Client: The target is the probable GTP-binding protein EngB from Erysipelothrix, possibly just one domain of it, and the binder is a nanobody.

Target sequence: MLQAQNAQLILSAAHSSQFPETTKPEVVMVGKSNVGKSSLINALTNRKRLAYVGQRPGKTRLINFFDINEDLLLVDVPGYGFANRSKQEQIDYGKLMDSYYQLRHPALMLLLVDCRRGMADEDYLMLEFAFHHDIDTAIVLTKTDKLSRSKVVSLQRNIERDTDLEVFLFSAIGPNQVDKITNRIQKVCR

Starting design: QVQLVESGGGLVQAGGSLRLSCAASGRTSDTKAFGWFRQAQGKEREFVATIYVLSEIAYYTNSVKGRFTISRDDATNTVYLQMNSLKPEDTAIYYCAAQVKYSGSGPRRTESYNYWGQGTQVTVSS

Predicted starting complex, target first:
Amino acid sequence: MLQAQNAQLILSAAHSSQFPETTKPEVVMVGKSNVGKSSLINALTNRKRLAYVGQRPGKTRLINFFDINEDLLLVDVPGYGFANRSKQEQIDYGKLMDSYYQLRHPALMLLLVDCRRGMADEDYLMLEFAFHHDIDTAIVLTKTDKLSRSKVVSLQRNIERDTDLEVFLFSAIGPNQVDKITNRIQKVCR
Amino acid sequence: QVQLVESGGGLVQAGGSLRLSCAASGRTSDTKAFGWFRQAQGKEREFVATIYVLSEIAYYTNSVKGRFTISRDDATNTVYLQMNSLKPEDTAIYYCAAQVKYSGSGPRRTESYNYWGQGTQVTVSS
Repeated sequence: MLQAQNAQLILSAAHSSQFPETTKPEVVMVGKSNVGKSSLINALTNRKRLAYVGQRPGKTRLINFFDINEDLLLVDVPGYGFANRSKQEQIDYGKLMDSYYQLRHPALMLLLVDCRRGMADEDYLMLEFAFHHDIDTAIVLTKTDKLSRSKVVSLQRNIERDTDLEVFLFSAIGPNQVDKITNRIQKVCR
Repeated sequence: QVQLVESGGGLVQAGGSLRLSCAASGRTSDTKAFGWFRQAQGKEREFVATIYVLSEIAYYTNSVKGRFTISRDDATNTVYLQMNSLKPEDTAIYYCAAQVKYSGSGPRRTESYNYWGQGTQVTVSS
């Protein structure tokens, strides 16, 4: 588990001018909307409500920067694979994400994938983006309590084979690999 | 198994152009990316360009950026390298390569590629 005593949201950014000025390593979490990023953040920090501090009800897409024990930033970006958004919201989202990746170089990207859905084209596009930019990447299968163990392990191994990436298992309510994910995150610290 | 066959190499004067082709055959449905690498006499094989199949995003080494264009024809399973404004330092054997699974090492390392062509010589005279 990350040291949660000093875990706090330091900033919710709608524009690149709001990004924090720091030399701390960043771990960015990406995935489709509702994939379980908030649950993972809370499990990693042993905090029940840390991720809810940075959220607004369903409408505004912000990048949330969580400072973890002054050693690293966990970066929560808005989910992709959208429900109905106005054209202006889509434009604003694209600009924010382009700005983040142009201005920041995360030390690690965690790609969250709902185990019932598996890898979809949007997830592979995100992997190609990360590989193109030399961003270290690992995959987290979420909601693993929703499938049998044999199906989860089979999916894990197939994705590991197809991507040559570490694949971790996460469930907010069942057995999970939060300790392994924590160890992987801590490797970005010096 | 994927087989890659390069063609289009040759001798060209500085400032000229060449178009390399790479015909891919075999079990190509799982291919994730194609790359071009080159090896000059006495040097290690170096990255030139890559294109991802799904996104069609292309990446280039700095020395060829703006002069070379990688592209892909899905219907014929052929990858191209359009080389413009050629310089004598572009002289090398050019190799086509394919990734059939993603690699966390990214697209610029030879280790990321599972299959290789036998190469085609490009010679740029001054």

How does the design sit?

Consultant: Every structure and outcome here is a model's prediction, plausible but unconfirmed by experiment. Numbering is sequential along each chain, without an antibody scheme.

The binder's CDR2 and CDR3 loops meet a largely helical patch. In CDR2, Tyr52 rests against the target's Glu128, and Ser55 hydrogen-bonds to that glutamate through both backbone and side chain. Leu54 lies on the target's Asp121, Tyr124 and Leu125, and Tyr59 on its His132.

In CDR3, Tyr102 touches the target's Tyr124, Glu128, Phe131 and Thr163, hydrogen-bonds to Glu128 and pairs its backbone with that of Asp162. Pro107 meets the target's His132, and Arg108 forms a salt bridge with its Asp134.

Client: How does the binder mutation Tyr52Phe affect the bound state?

Consultant: It is predicted to be greatly destabilised. Tyr52 leans on the target's Glu128, but with phenylalanine the model finds no reliable pose. Only a hydroxyl is removed, which suggests that this group matters, although the starting contacts do not show why.

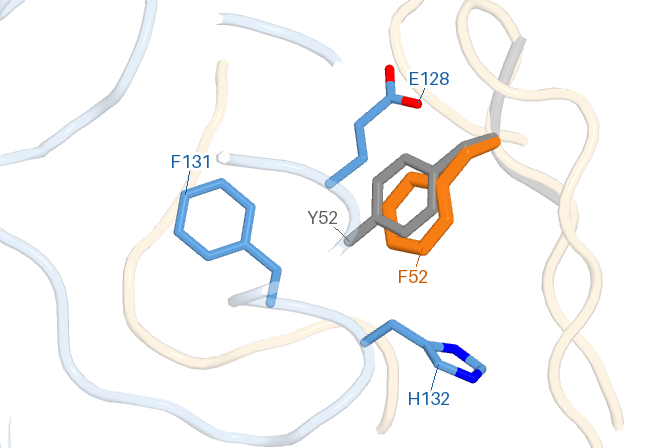
Tyr52Phe beside Glu128, Phe131 and His132, with the old side chain gray, the new one orange and target residues blue. These views use one predicted model apiece and draw its polar contacts as dashes; only those that persist from model to model count as bonds in the text.

Client: Does Ser103Ile, in CDR3, make the association less stable?

Consultant: Yes, it is predicted to be far less stable. Ser103 only grazes the target's Phe131, Thr163 and Asp164, yet this candidate has no convincing placement. A bulky hydrophobic side chain may fit poorly next to the threonine and aspartate.

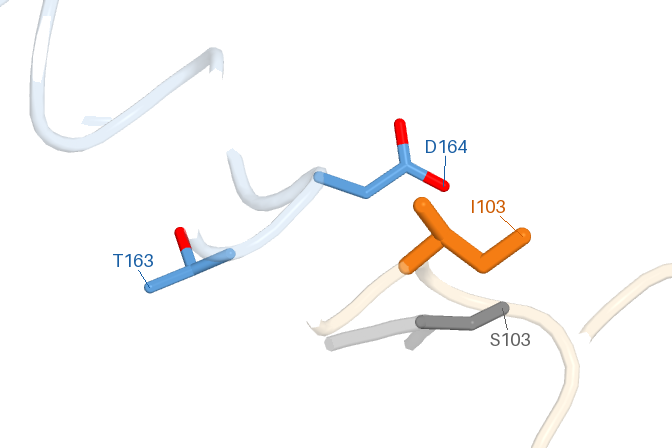
Ser103Ile with the target's Thr163 and Asp164.

Client: Does Ser55Thr make a better binder?

Consultant: No, a much worse one by prediction. Ser55 hydrogen-bonds to the target's Glu128, while the threonine version cannot be docked with confidence. Threonine keeps a hydroxyl, so its extra methyl may crowd the site or turn that hydroxyl away.

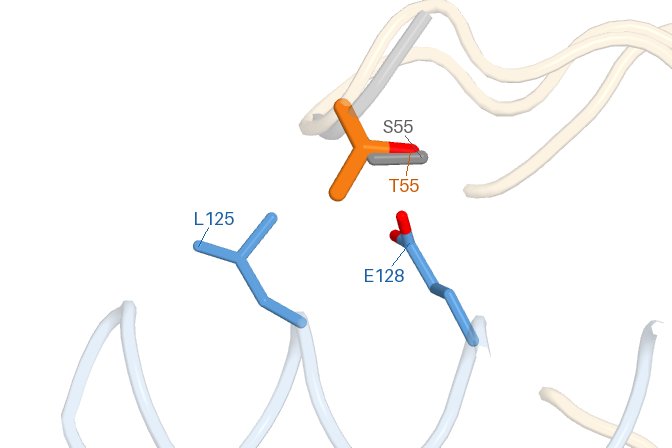
Ser55Thr with the target's Leu125 and Glu128.

Client: What does Val100Asn do to the bound state?

Consultant: The model leaves it essentially unaltered. Neither valine nor asparagine at this CDR3 position makes lasting contact with the target, which probably explains the tolerance. The starting design remains the running best.

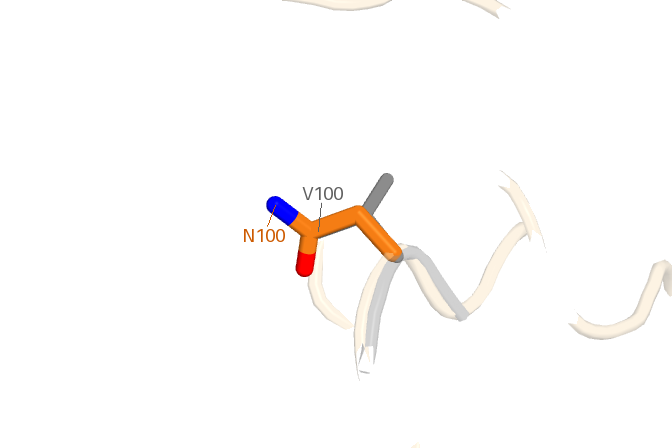
Val100Asn, with no target residue close enough to be drawn.

Client: Do Tyr52Asn and Pro107Tyr together loosen the association?

Consultant: Yes, the predicted loss of stability is large, and no dependable pose emerges. The candidate shortens the side chain lying against the target's Glu128 and enlarges the one against His132. Either change could be responsible.

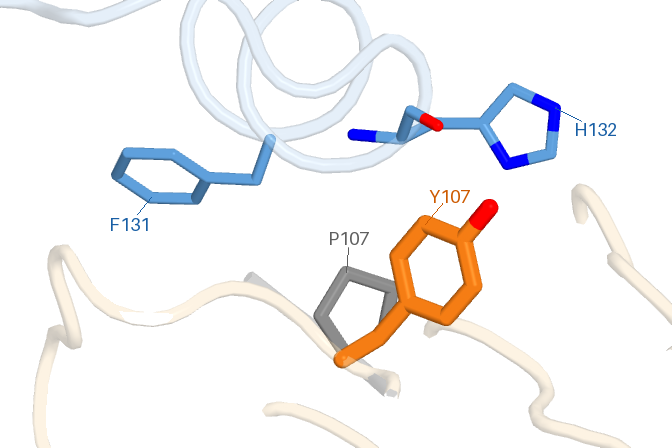
Pro107Tyr with the target's Phe131 and His132.

Client: Is the binder better with Tyr52Val and Ser55Asp?

Consultant: No, it is expected to be far worse, with its position on the target uncertain. Both original residues contact the target's Glu128. Valine lacks tyrosine's reach, and aspartate would put a negative charge beside that glutamate, though the two effects cannot be separated.

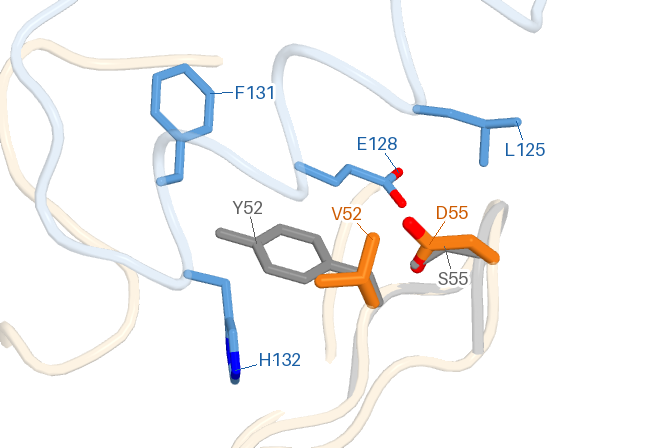
Tyr52Val and Ser55Asp with the target's Leu125, Glu128, Phe131 and His132.

Client: How does the bound state respond to Tyr52Lys with Tyr102Ala?

Consultant: It is heavily destabilised in the prediction, and no trustworthy pose remains. Lysine might seem a natural partner for the target's Glu128, but this candidate removes two rings that lie against that residue. Alanine could hardly replace Tyr102's spread across the target's Tyr124, Phe131 and Thr163, although neither mutation is isolated here.

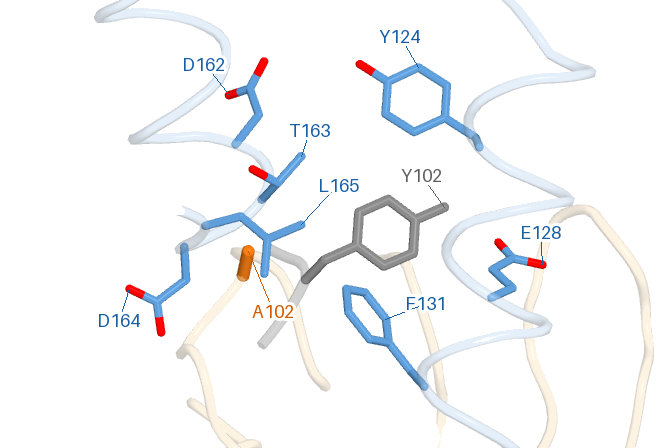
Tyr102Ala with the target's Tyr124, Glu128, Phe131 and Asp162 through Leu165.

Client: Does Ser105Pro, in CDR3, make the association less stable?

Consultant: No, it is predicted to become more stable, and this candidate becomes the running best. Ser105 has no consistent target contact, and proline merely brushes the target's Asp134.

The main shifts are elsewhere. The binder's Lys32 gains a salt bridge with the target's Asp162, and Tyr52 now reaches Phe131 and hydrogen-bonds to His132. Against that, the binder's Asp30 comes near the like-charged Asp162, and Tyr102 loses its hydrogen bond to Glu128. Proline restricts the backbone, so it may hold the loop in a shape that seats the binder better.

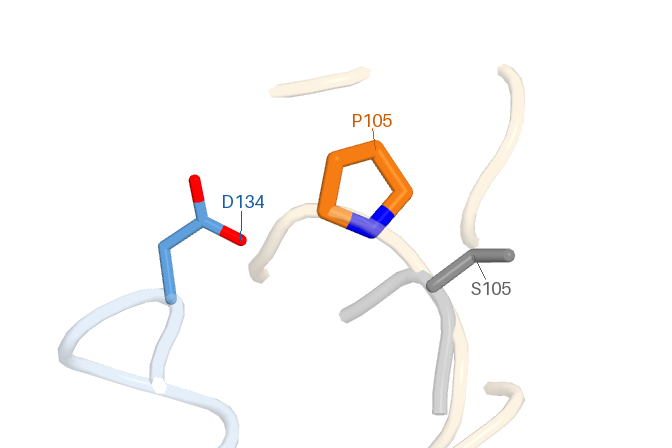
Ser105Pro with the target's Asp134.

Client: With Pro105 carried forward, does Pro107Tyr improve the binder?

Consultant: No, the model rates it far below the running best. Tyrosine lies on the target's Phe131 and His132, just as proline does, and the binder's Leu54 gains a backbone hydrogen bond to Glu128. However, Tyr52 loses its hydrogen bond to His132. The larger ring may disturb that neighbouring bond, or the loop may need proline's rigidity.

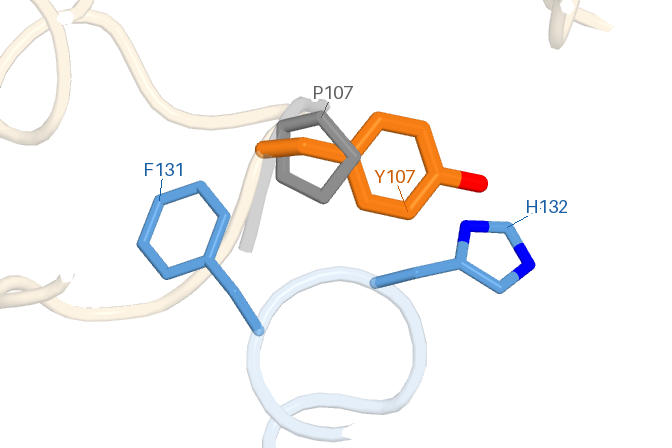
Pro107Tyr with the target's Phe131 and His132.

Client: What is the impact of Tyr52Phe plus Pro107Tyr on the bound state?

Consultant: The prediction is a severe destabilisation, with no credible pose. Both original residues lie on the target's Phe131 and His132, and phenylalanine cannot make Tyr52's hydrogen bond to the histidine. Each mutation also fares badly alone, and neither appears to compensate for the other.

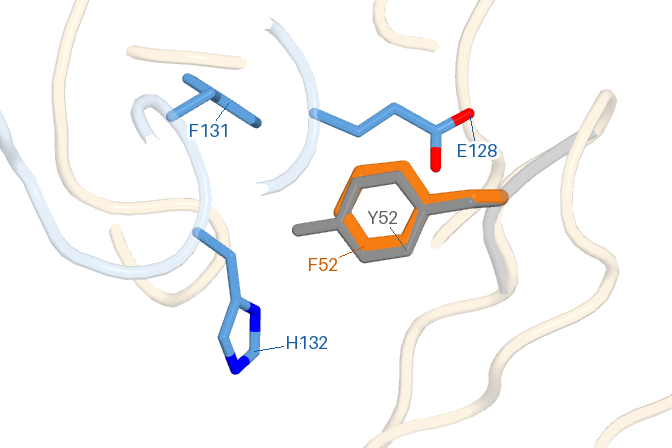
Tyr52Phe with the target's Glu128, Phe131 and His132.

Client: Do Tyr102Met and Pro107Trp weaken the association?

Consultant: Yes, greatly, according to the model, which cannot settle on a placement. In the running best, Tyr102 sits among the target's Leu127, Glu128, Phe131, Thr163 and Leu165. Flexible methionine may fill that space less well than a ring, while tryptophan may be too large for proline's place on Phe131 and His132. Either could account for the loss.

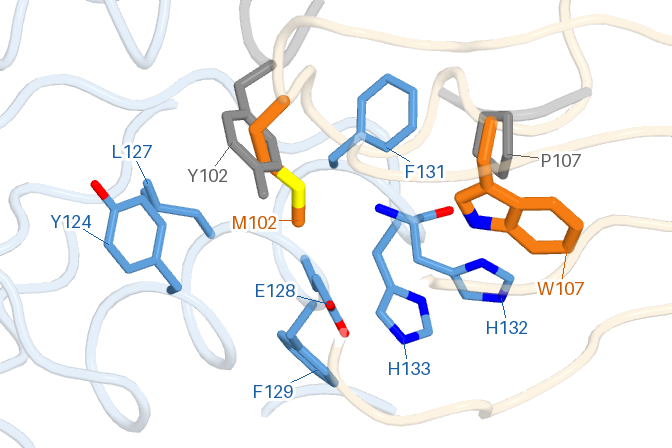
Tyr102Met and Pro107Trp with target residues including Tyr124, Leu127, Glu128, Phe131 and His132.

Client: Does pairing Lys101Ala with Pro107Tyr give a better binder?

Consultant: No, the predicted binder is much worse, and its pose is unresolved. Lys101, in CDR3, lightly touches the target's Phe131 and Asp164. Since Pro107Tyr is already costly alone, this pair says little about the lysine.

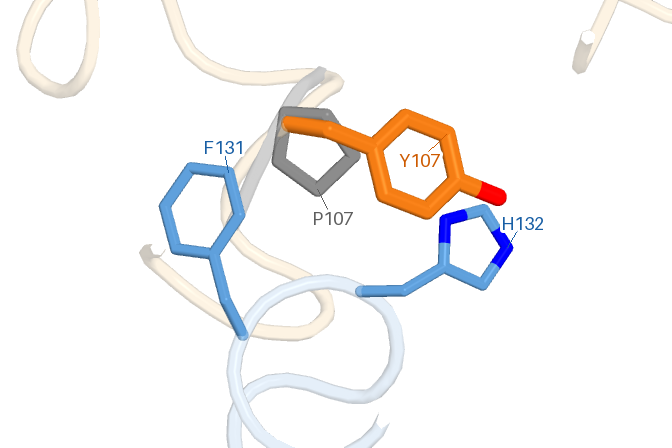
Pro107Tyr with the target's Phe131 and His132.

Client: How does Lys101Ala alone affect the bound state?

Consultant: It is predicted to be sharply destabilised, again without a reliable pose. The lysine's slight contacts do not explain so large a loss. Its positive charge may suit the target's acidic stretch around Asp164, or its long side chain may support the loop.

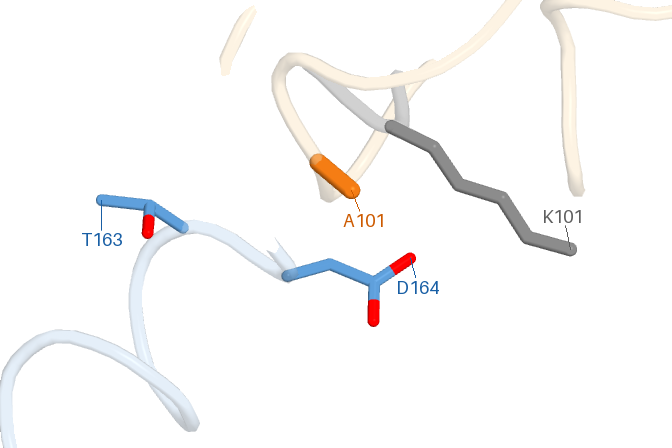
Lys101Ala with the target's Thr163 and Asp164.

Client: Do Gln99Lys and Tyr102Phe make the association less stable?

Consultant: No, the computed association is more stable, and both mutations enter the running best. In CDR3, Gln99 has no regular target contact, whereas Lys99 lies against the target's Phe131. Phe102 keeps the contacts with Leu127, Glu128, Thr163 and Leu165, exchanges Phe131 for Tyr124 and pairs its backbone with that of Thr163. The binder's Leu54 and Gly106 also gain backbone hydrogen bonds, to the target's Glu128 and Asp134 respectively.

A ring without a hydroxyl may settle more comfortably between the target's leucines, and lysine may suit this acidic surface, but neither mutation can be credited alone.

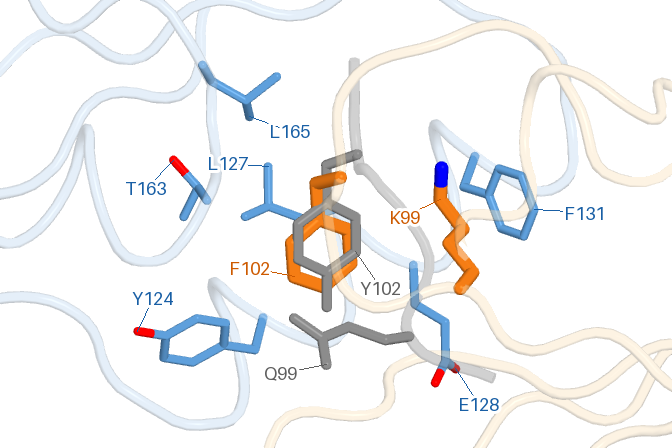
Gln99Lys and Tyr102Phe with the target's Tyr124, Leu127, Glu128, Phe131, Thr163 and Leu165.

Client: From there, does Phe102Leu make a better binder?

Consultant: No, it is expected to be far worse. Phe102 spans the target from Tyr124 to Leu165, but leucine yields no well-defined complex. Hydrophobic character alone seems insufficient. The site probably needs a broad, flat ring, which also fits the results for the candidates carrying alanine or methionine here.

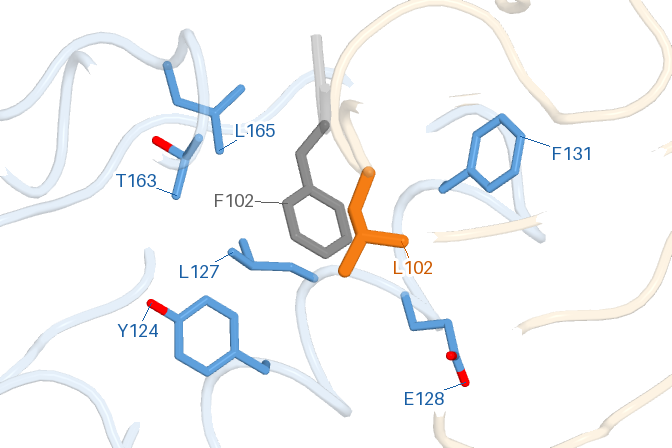
Phe102Leu with the target's Tyr124, Leu127, Glu128, Phe131, Thr163 and Leu165.

Client: What do Tyr52Phe and Pro107Tyr do to the bound state now that Lys99 and Phe102 are present?

Consultant: They destabilise it greatly in the model, although this time there is a pose to inspect. Both new rings lie on the same target residues as their predecessors. Missing are the hydrogen bonds from Tyr52 to the target's His132 and from the binder's Gly106 backbone to Asp134. Preserved packing apparently cannot make up for them.

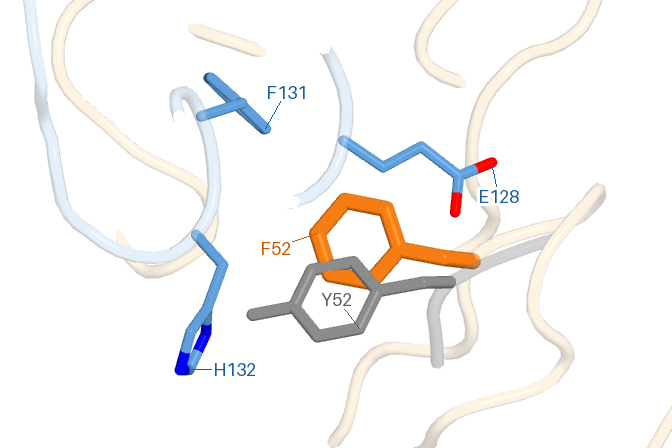
Tyr52Phe with the target's Glu128, Phe131 and His132.

Client: Does Tyr52Phe alone make the running best's association less stable?

Consultant: Yes, it is predicted to be far less stable. Phenylalanine still lies against the target's Glu128, Phe131 and His132, and the only contact lost is the hydrogen bond to His132. That points to the hydroxyl, in keeping with the poor showing of every candidate that replaces Tyr52.

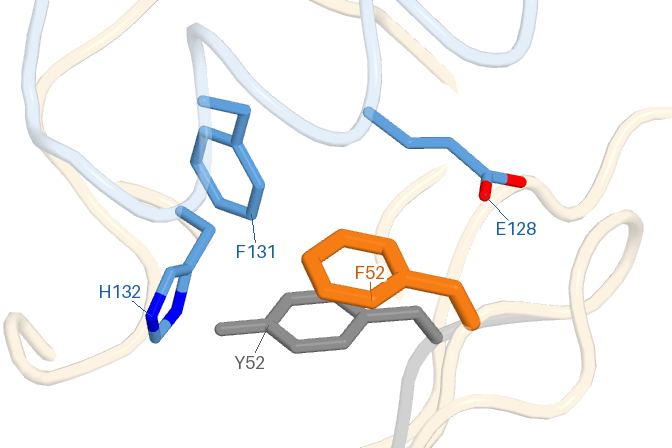
Tyr52Phe with the target's Glu128, Phe131 and His132.

Client: Which design is best overall?

Consultant: The one carrying Gln99Lys, Tyr102Phe and Ser105Pro. It is predicted to bind far better than the starting design, and its interface is modelled with confidence.

Final design: QVQLVESGGGLVQAGGSLRLSCAASGRTSDTKAFGWFRQAQGKEREFVATIYVLSEIAYYTNSVKGRFTISRDDATNTVYLQMNSLKPEDTAIYYCAAKVKFSGPGPRRTESYNYWGQGTQVTVSS

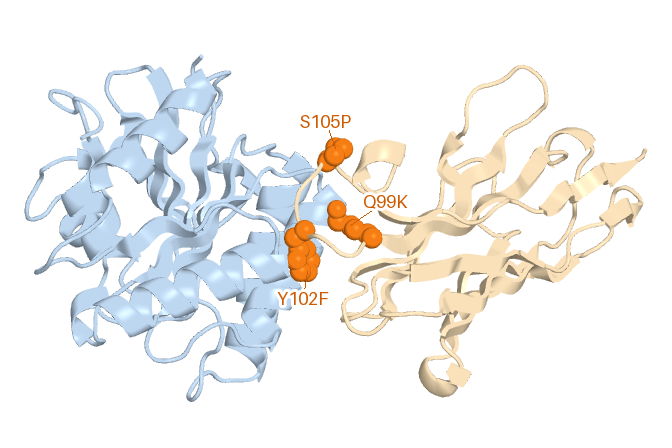
The whole final complex, with the target pale blue, the binder pale orange and the side chains that differ from the start as orange spheres.

Client: What does this target want from a binder?

Consultant: The predictions favor close packing along the target's helix from Tyr124 to His132, secured by specific hydrogen bonds. In CDR2, that means tyrosine at 52, whose hydroxyl reaches the target's His132, and a small serine at 55 to bond with Glu128. The binder's Leu54 and Tyr59 add packing, though neither is varied here.

In CDR3, they favor an aromatic ring at 102, between the target's Leu127 and Leu165, with phenylalanine doing best in the company of Lys99. They also favor Lys101 and Ser103 beside the target's Asp164, to which the serine hydrogen-bonds in the final design. Proline suits 105, probably by shaping the loop, and 107, where it fits compactly against the target's Phe131 and His132. Position 100 tolerates valine or asparagine.

The predictions argue against losing the hydroxyl at 52, the ring at 102 or the lysine at 101, and against adding bulk at 55, 103 or 107. Even the smallest changes need care, since tyrosine to phenylalanine is part of a predicted gain at 102 but causes a large predicted loss at 52.